Reshaping a nanobody interface for the ribonuclease VapC

This site on ribonuclease VapC, from Mycobacteriaceae, poses a problem of mixed chemistry. Leucine and isoleucine side chains form a nonpolar patch, and around it lie arginines, aspartates, a glutamate and a histidine. A binder that covers the patch must also accommodate a rim carrying both kinds of charge.

The target sequence is MIYMDTSALVKLIVQEPESAALQRWLADIEDRDHVTSAVGRVELMRTALRGGDTEIVDNAQRILDEDLDIIAVTDDVITKAEAIGPTSLRSLDAIHLASAAQLGDGLTAVVAYDHRLIAGCRNLGYRIESPGVVAP

The starting nanobody is QVQLVESGGGLVRPGGSLRLSCAASGSISRVSENGWYRQAPGKQRELVARILTFDITEYADSVKGRFTISRDNAKNAVYLQMNSLKPEDTAVYYCNALTTRGGIQDYWGQGTQVTVSS

Co-folded model of the target and the binder:
Amino acid sequence: MIYMDTSALVKLIVQEPESAALQRWLADIEDRDHVTSAVGRVELMRTALRGGDTEIVDNAQRILDEDLDIIAVTDDVITKAEAIGPTSLRSLDAIHLASAAQLGDGLTAVVAYDHRLIAGCRNLGYRIESPGVVAP
Amino acid sequence: QVQLVESGGGLVRPGGSLRLSCAASGSISRVSENGWYRQAPGKQRELVARILTFDITEYADSVKGRFTISRDNAKNAVYLQMNSLKPEDTAVYYCNALTTRGGIQDYWGQGTQVTVSS
């Protein structure tokens, strides 16, 4: 399963510099099962609504309904999120990381562009992907 | 057993258009990929177009800009709009559905003939 952070999902509903590389990466990887957190669902929809474009809002809703599995923010996720990763990790990023951890050995990769979440994934030894980011 | 059924094939003159449709005869679990493939006489089956999660599309170089794949998940239907048809597009066209829930499952239609001839 591929864990999609909100920073990645936004690039699928709004054209950004990394969008083409992300689409190519998703097309090339064999794992077709995509997941996010209930927090990611909220973040994506709020981002789409702030943009004011009804087509983007419709695309966000379609992705959430048809292309993603949503991990609930359970007591187990909350307990894990309290202590997971470095202490600099913000609460929403900690919930994302704890939600990805629920997949256990089923986690193929995390796709994210937020530097704090990327650092948290590396700290836990997760495969982290940010397609289209040009290394300095 | 679920079957895919293609329709909309036929005979058309060069420069013409056809729209292929593919419908499922039953319920399929969440489909991760739909595709259109074609096989000309004496050739191997080749990918024409596919549509993935997040509506990501890919096309064979030979059809880019002329063909458009789309789908309606509410109807379990997939479409291929074929414009500016050429004699080289003559083939049997097959629709495909791939699911990954509960293991990889691959569903194929029986095919529909497209003939482009003057």

Numbering is sequential along each chain and follows no antibody scheme. All structures, and all judgments of whether binding rises, falls or holds, are computed rather than measured. Each variant is compared with its parent, the best design up to that point, and every replacement is in the binder.

In the starting model, CDR2 sets F54 among the target's nonpolar residues, with L52, T53 and I56 making contacts alongside. Salt bridges join binder E33 to target R32, binder D55 to target R62, and binder R30 and R101 to target D69. Framework residue N73 forms a hydrogen bond with target E66.

T53I replaces a CDR2 threonine that rests against target H34 and D67. The predicted loss is large, and the parent is kept. The variant cannot be placed reliably on the target, so there are no new contacts to inspect. A bulkier branched side chain may fit poorly against these polar residues, right beside binder F54.

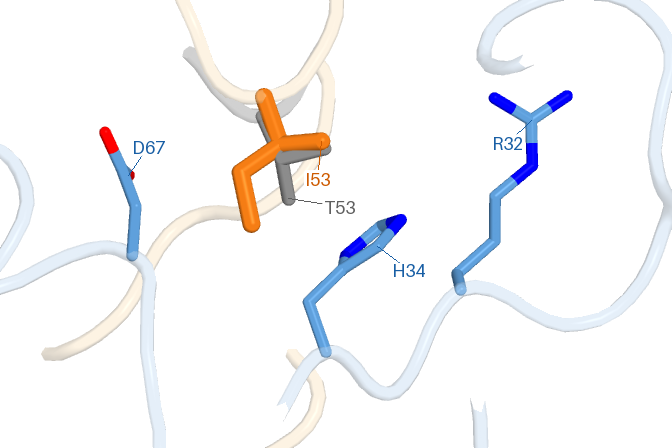
T53I is shown near target R32, H34 and D67, with the old side chain in gray, the new one in orange and the target's residues in blue. The close-ups each come from a single predicted structure, whose polar contacts are dashed; a bond that most other predictions lack is treated as absent in the text.

S32E puts an acid in CDR1, where the serine lies against target R32. Predicted affinity is lower, and the serine stays. The glutamate touches that arginine without forming a salt bridge, and it comes close to target D33. Repulsion between the two acids probably outweighs a new hydrogen bond from binder R30 to the backbone of target D67.

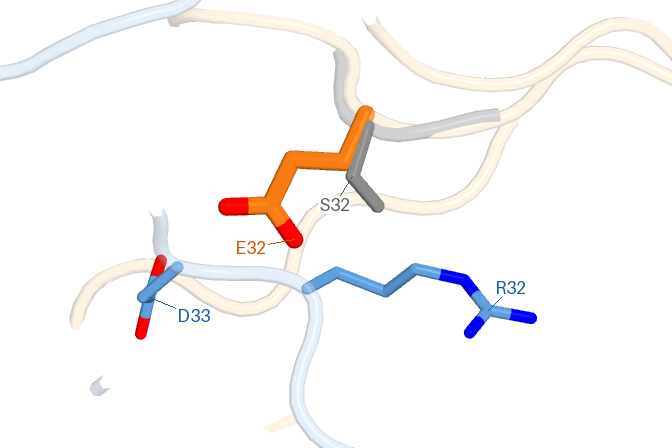
Binder S32E is shown with target R32 and D33.

T53P exchanges the threonine beside target H34 and D67 for proline. This variant ranks higher and becomes the parent. Proline touches the same residues, so the contacts alone do not explain the gain. Its ring restricts the backbone and may hold CDR2 in a suitable shape, while taking up less room than isoleucine.

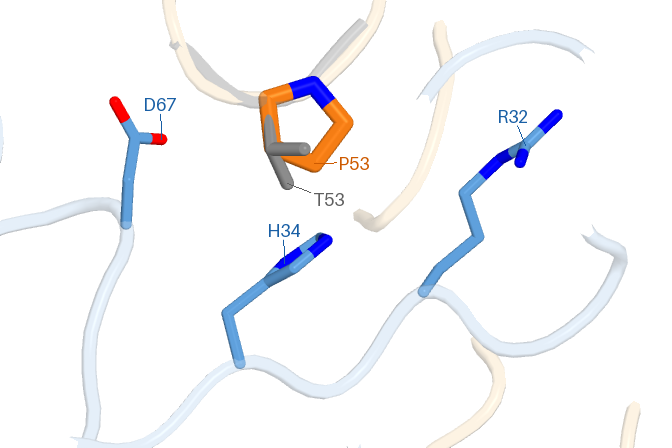
T53P is shown with target R32, H34 and D67.

E33D shortens the CDR1 acid that forms a salt bridge with target R32. The replacement is predicted to stabilize the complex and is carried forward. Aspartate keeps the bridge and also lies closely against the arginine, which now meets binder P53 and T100 too, although binder R30 loses a hydrogen bond to the backbone of target L68. The shorter acid plausibly draws the arginine into a snugger position among the binder's loops.

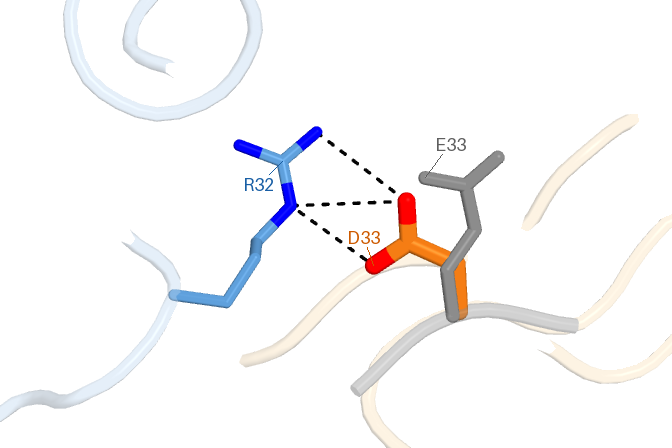
Binder E33D is shown with target R32.

R50M+L52Y+P53H reworks CDR2. In the parent, R50 sits near the like charge of target R32, L52 touches target A27 and R32, and P53 touches target R32, H34 and D67. The variant ranks far lower and is dropped. M50 has no lasting contact, Y52 retains only target A27, and H53 gains a hydrogen bond to the backbone of target R32 but leaves D67. Any relief of charge repulsion seems to be outweighed by a poorer loop fit, though no single replacement can be blamed.

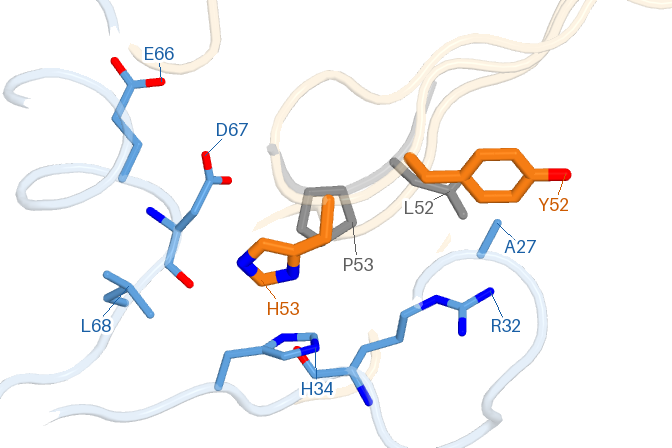
P53H and L52Y are shown with target A27, R32, H34, E66, D67 and L68.

P53G+T100N+I104F changes the proline that meets target R32, H34 and D67, along with two CDR3 residues: T100, which touches target R32, and I104, which has no consistent partner. Predicted affinity is much lower, so the parent stands. No dependable arrangement of the complex emerges. A flexible glycine could undo the restraint that proline offers, but the CDR3 replacements may contribute as well.

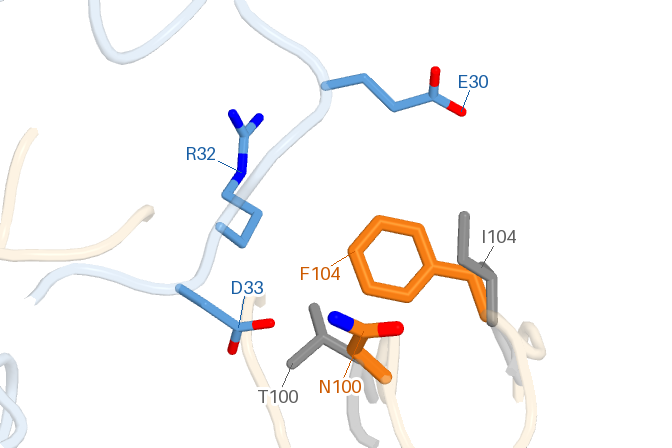
T100N and I104F are shown near target E30, R32 and D33, with the variant laid onto the parent's pose.

D55S removes the CDR2 carboxylate that pairs with target R62. It is predicted to be harmless but brings no gain, and the aspartate is kept. Serine only grazes target D67, and binder L52 loses its contact with target R32. The salt bridge apparently contributes little on balance, as is common when water competes for both charges.

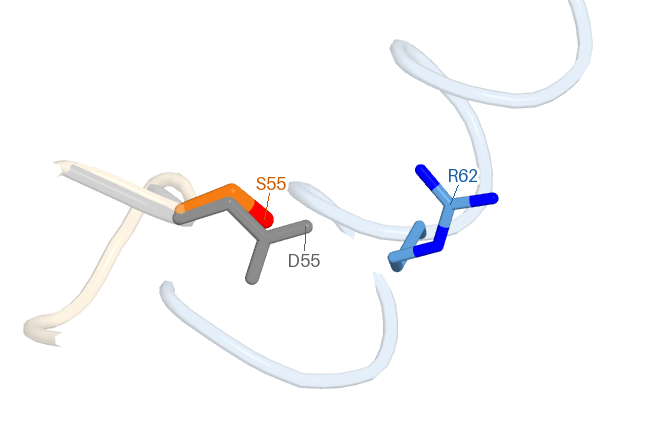
D55S is shown with target R62.

R30T+R50Y+D55S again removes the bridge to target R62 and also replaces two binder arginines: R30 in CDR1, paired with target D69, and R50, close to target R32. The result is a predicted loss, and the parent remains. Neither T30 nor Y50 engages the target steadily, and S55 just brushes target D67. Since D55S alone is neutral, suspicion falls on the arginine replacements. Losing the bridge to target D69 is a likely cause, but its effect is not separated from that of R50Y.

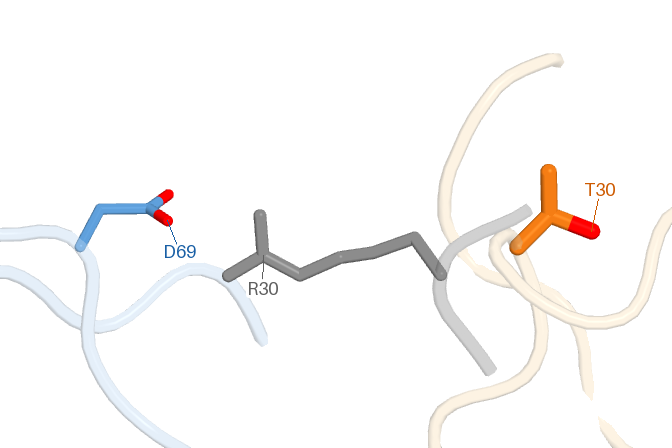
R30T is shown with target D69.

F54Q puts an amide in place of the CDR2 ring that lies among target L12, L26, H34, I63, D67 and L68. This phenylalanine also makes a backbone hydrogen bond to target D67. The replacement is predicted to be very harmful and is not kept. The model finds no trustworthy placement for the binder. Glutamine presumably cannot match the ring's nonpolar surface, and burying its amide among leucines would cost hydrogen bonds to water.

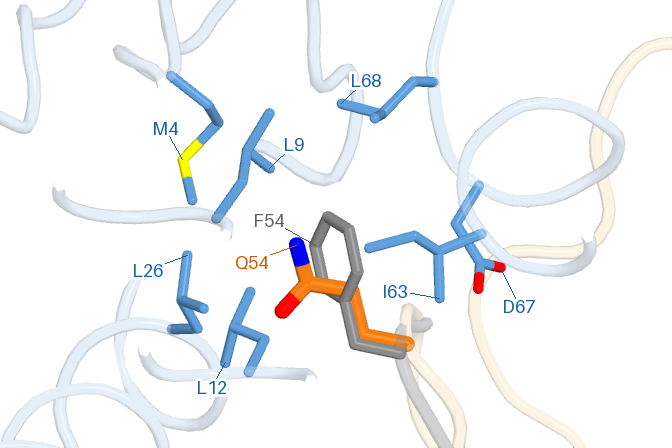
F54Q is laid onto the parent's pose among target M4, L9, L12, L26, I63, D67 and L68.

D55A trims the partner of target R62 to a methyl group. Predicted affinity is essentially unchanged, and so the parent stays. Alanine makes only marginal contact with target R62 and D67. As it has no hydroxyl to stand in for the acid, it strengthens the inference that this position does not need a polar interaction.

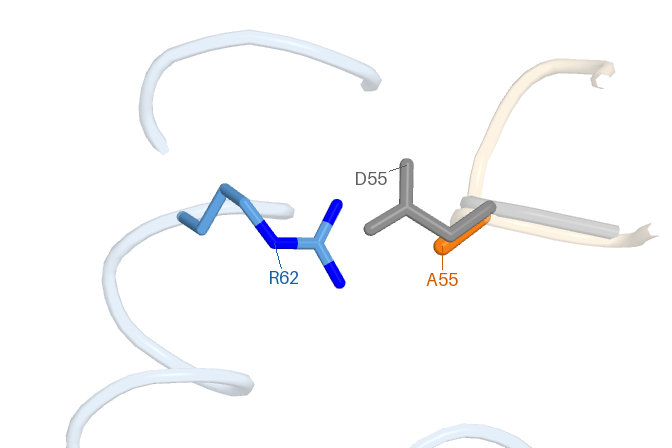
D55A is shown with target R62.

F54R brings a positive charge to the place where phenylalanine meets target L12, L26, I63 and their neighbors. It is predicted to destabilize the complex greatly, and phenylalanine is retained. The binding geometry is too uncertain to assign contacts. Although target D67 is nearby, the cost of stripping water from a guanidinium group in such nonpolar surroundings is probably too high.

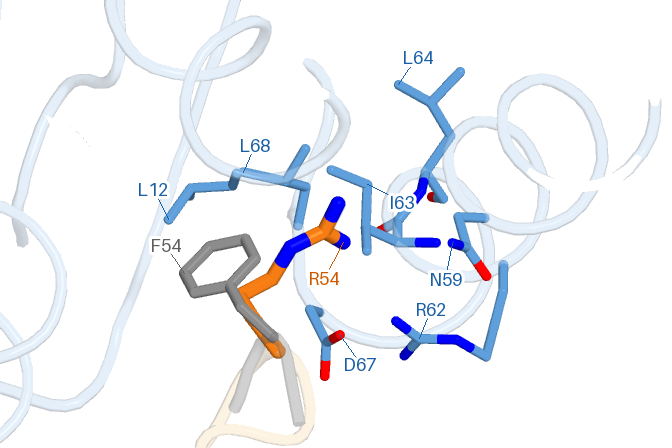
F54R is laid onto the parent's pose among target L12, N59, R62, I63, L64, D67 and L68.

F54W offers a larger aromatic ring to the same pocket, lined by target L12, L26, I63 and L68. It ranks far lower than the parent and is set aside. Tryptophan keeps the backbone hydrogen bond to target D67, reaches target M4 and L9, and forms a hydrogen bond with target H34. However, it loses target L26, and binder P53 parts from target R32. The larger ring may shift the loop out of its seat, so that its new contacts come at the expense of the overall fit.

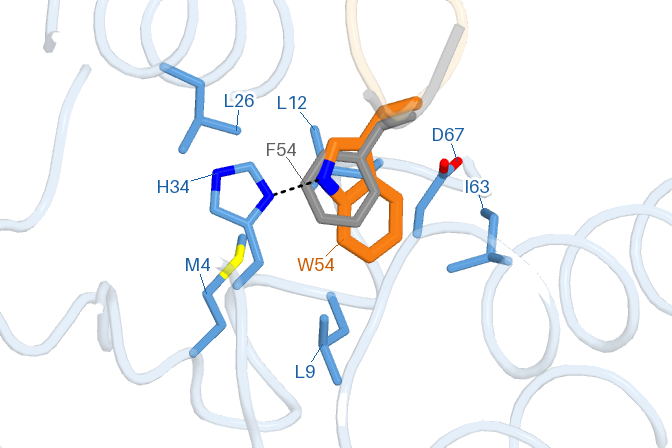
F54W is shown with target M4, L9, L12, L26, H34, I63 and D67.

E58D+T100K+I104H alters a CDR2 glutamate that skims target A27, the CDR3 threonine against target R32, and the CDR3 isoleucine that has no regular contact. Predicted affinity is higher, and this variant becomes the parent. K100 lies against target D33, while D58 and H104 make no persistent contact. Binder R30 gains a salt bridge to target D33, and binder R101 loses its bridge to target D69. Added positive charge near these acids may help, but the lysine forms no salt bridge itself, and the credit belongs to the three replacements as a set.

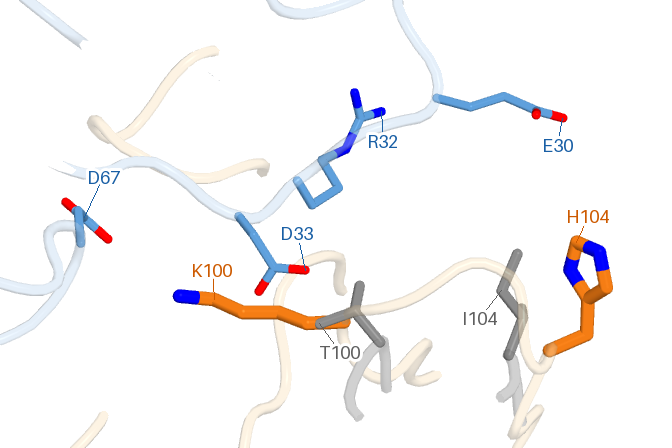
T100K and I104H are shown with target E30, R32, D33 and D67.

R101K exchanges one base for another in CDR3, where the arginine now only brushes target D33. The variant ranks about level with the parent, which is kept. Lysine makes the same glancing contact, suggesting that little depends on the guanidinium group in this setting.

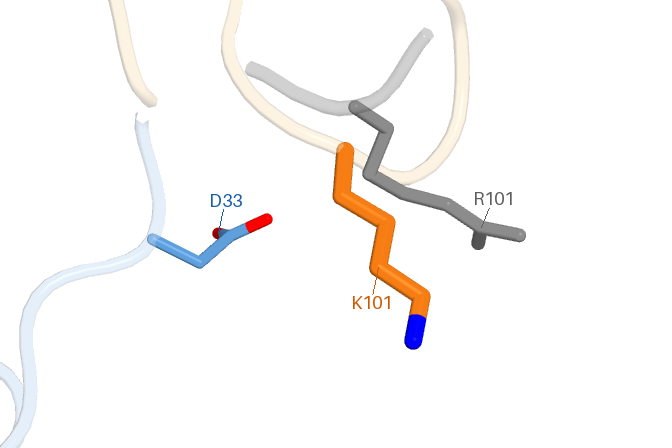
R101K is shown with target D33.

D33A removes the binder's CDR1 carboxylate, which lies against target R32 and forms a salt bridge with it. The replacement is predicted to be harmful and is not adopted. Alanine holds no contact with the target, and binder P53 also loses touch with the arginine. Together with E33D, this suggests that the aspartate both pairs with target R32 and positions it against the neighboring loop.

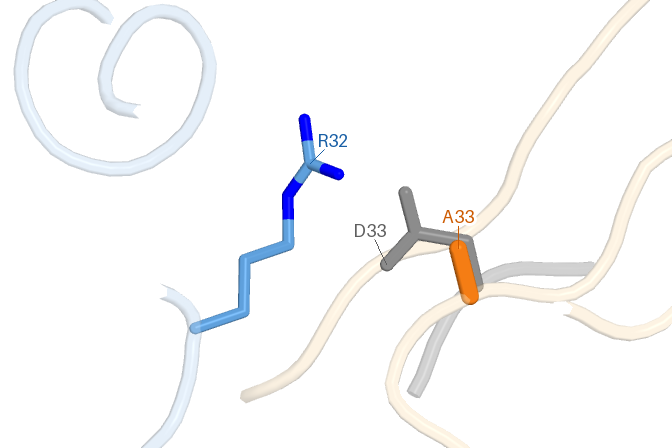
Binder D33A is shown with target R32.

D55E lengthens the CDR2 acid paired with target R62. There is no clear predicted gain or loss, and the aspartate stays. Glutamate preserves the salt bridge and adds close contact with the arginine. As with serine and alanine, the details of this pairing seem to matter little.

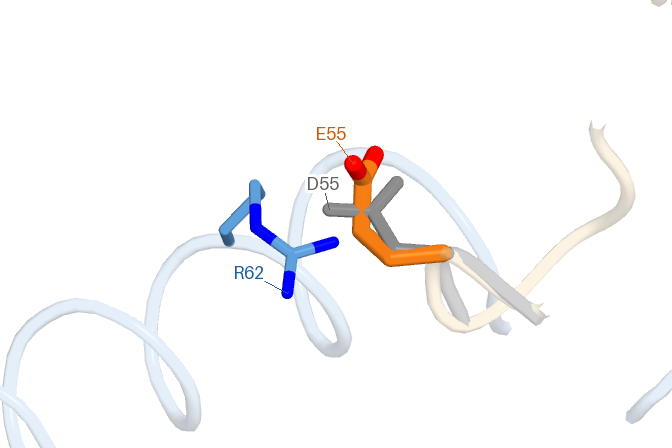
D55E is shown with target R62.

The best design overall carries E33D+T53P+E58D+T100K+I104H. Its predicted affinity is far higher than that of the starting nanobody, and its interface is modelled with confidence.

Its sequence is QVQLVESGGGLVRPGGSLRLSCAASGSISRVSDNGWYRQAPGKQRELVARILPFDITDYADSVKGRFTISRDNAKNAVYLQMNSLKPEDTAVYYCNALTKRGGHQDYWGQGTQVTVSS

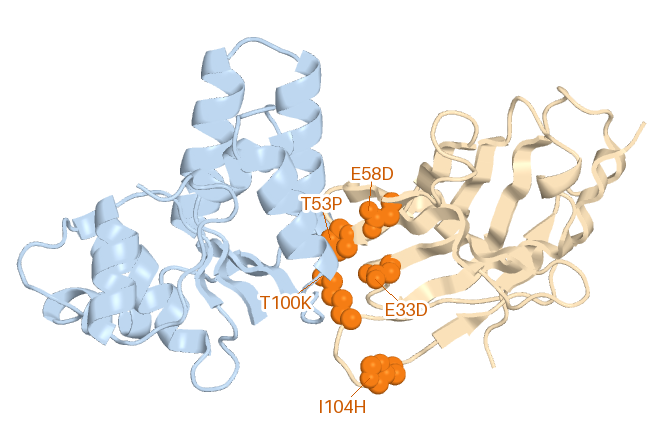
The whole final complex is shown with the target in pale blue, the binder in pale orange and the side chains that differ from the start as orange spheres.

The predictions favor a binder built around phenylalanine at position 54, seated among target L12, L26, I63 and L68. The polar, charged and larger aromatic alternatives tried there all bring large predicted losses. Next to it, position 53 does best with a compact, rigid proline. Isoleucine is strongly disfavored, while glycine and histidine appear only in combinations that rank far lower. Binder position 33 favors an acid facing target R32, with the short aspartate ahead of both glutamate and alanine. An acid at neighboring binder position 32 is best avoided, probably because it approaches target D33.

Around this core, the predictions favor keeping binder R30 facing target D33 and D69, and K100 together with D58 and H104, though that evidence comes only from combined replacements. Binder L52, I56 and N73 also touch the target, but their individual worth is untested. Position 55 accepts aspartate, glutamate, serine or alanine, and position 101 accepts arginine or lysine. Salt bridges on this rim are therefore unequal in predicted value: the one to target R62 is dispensable, while the one to target R32 is worth preserving along with the proline and phenylalanine of CDR2.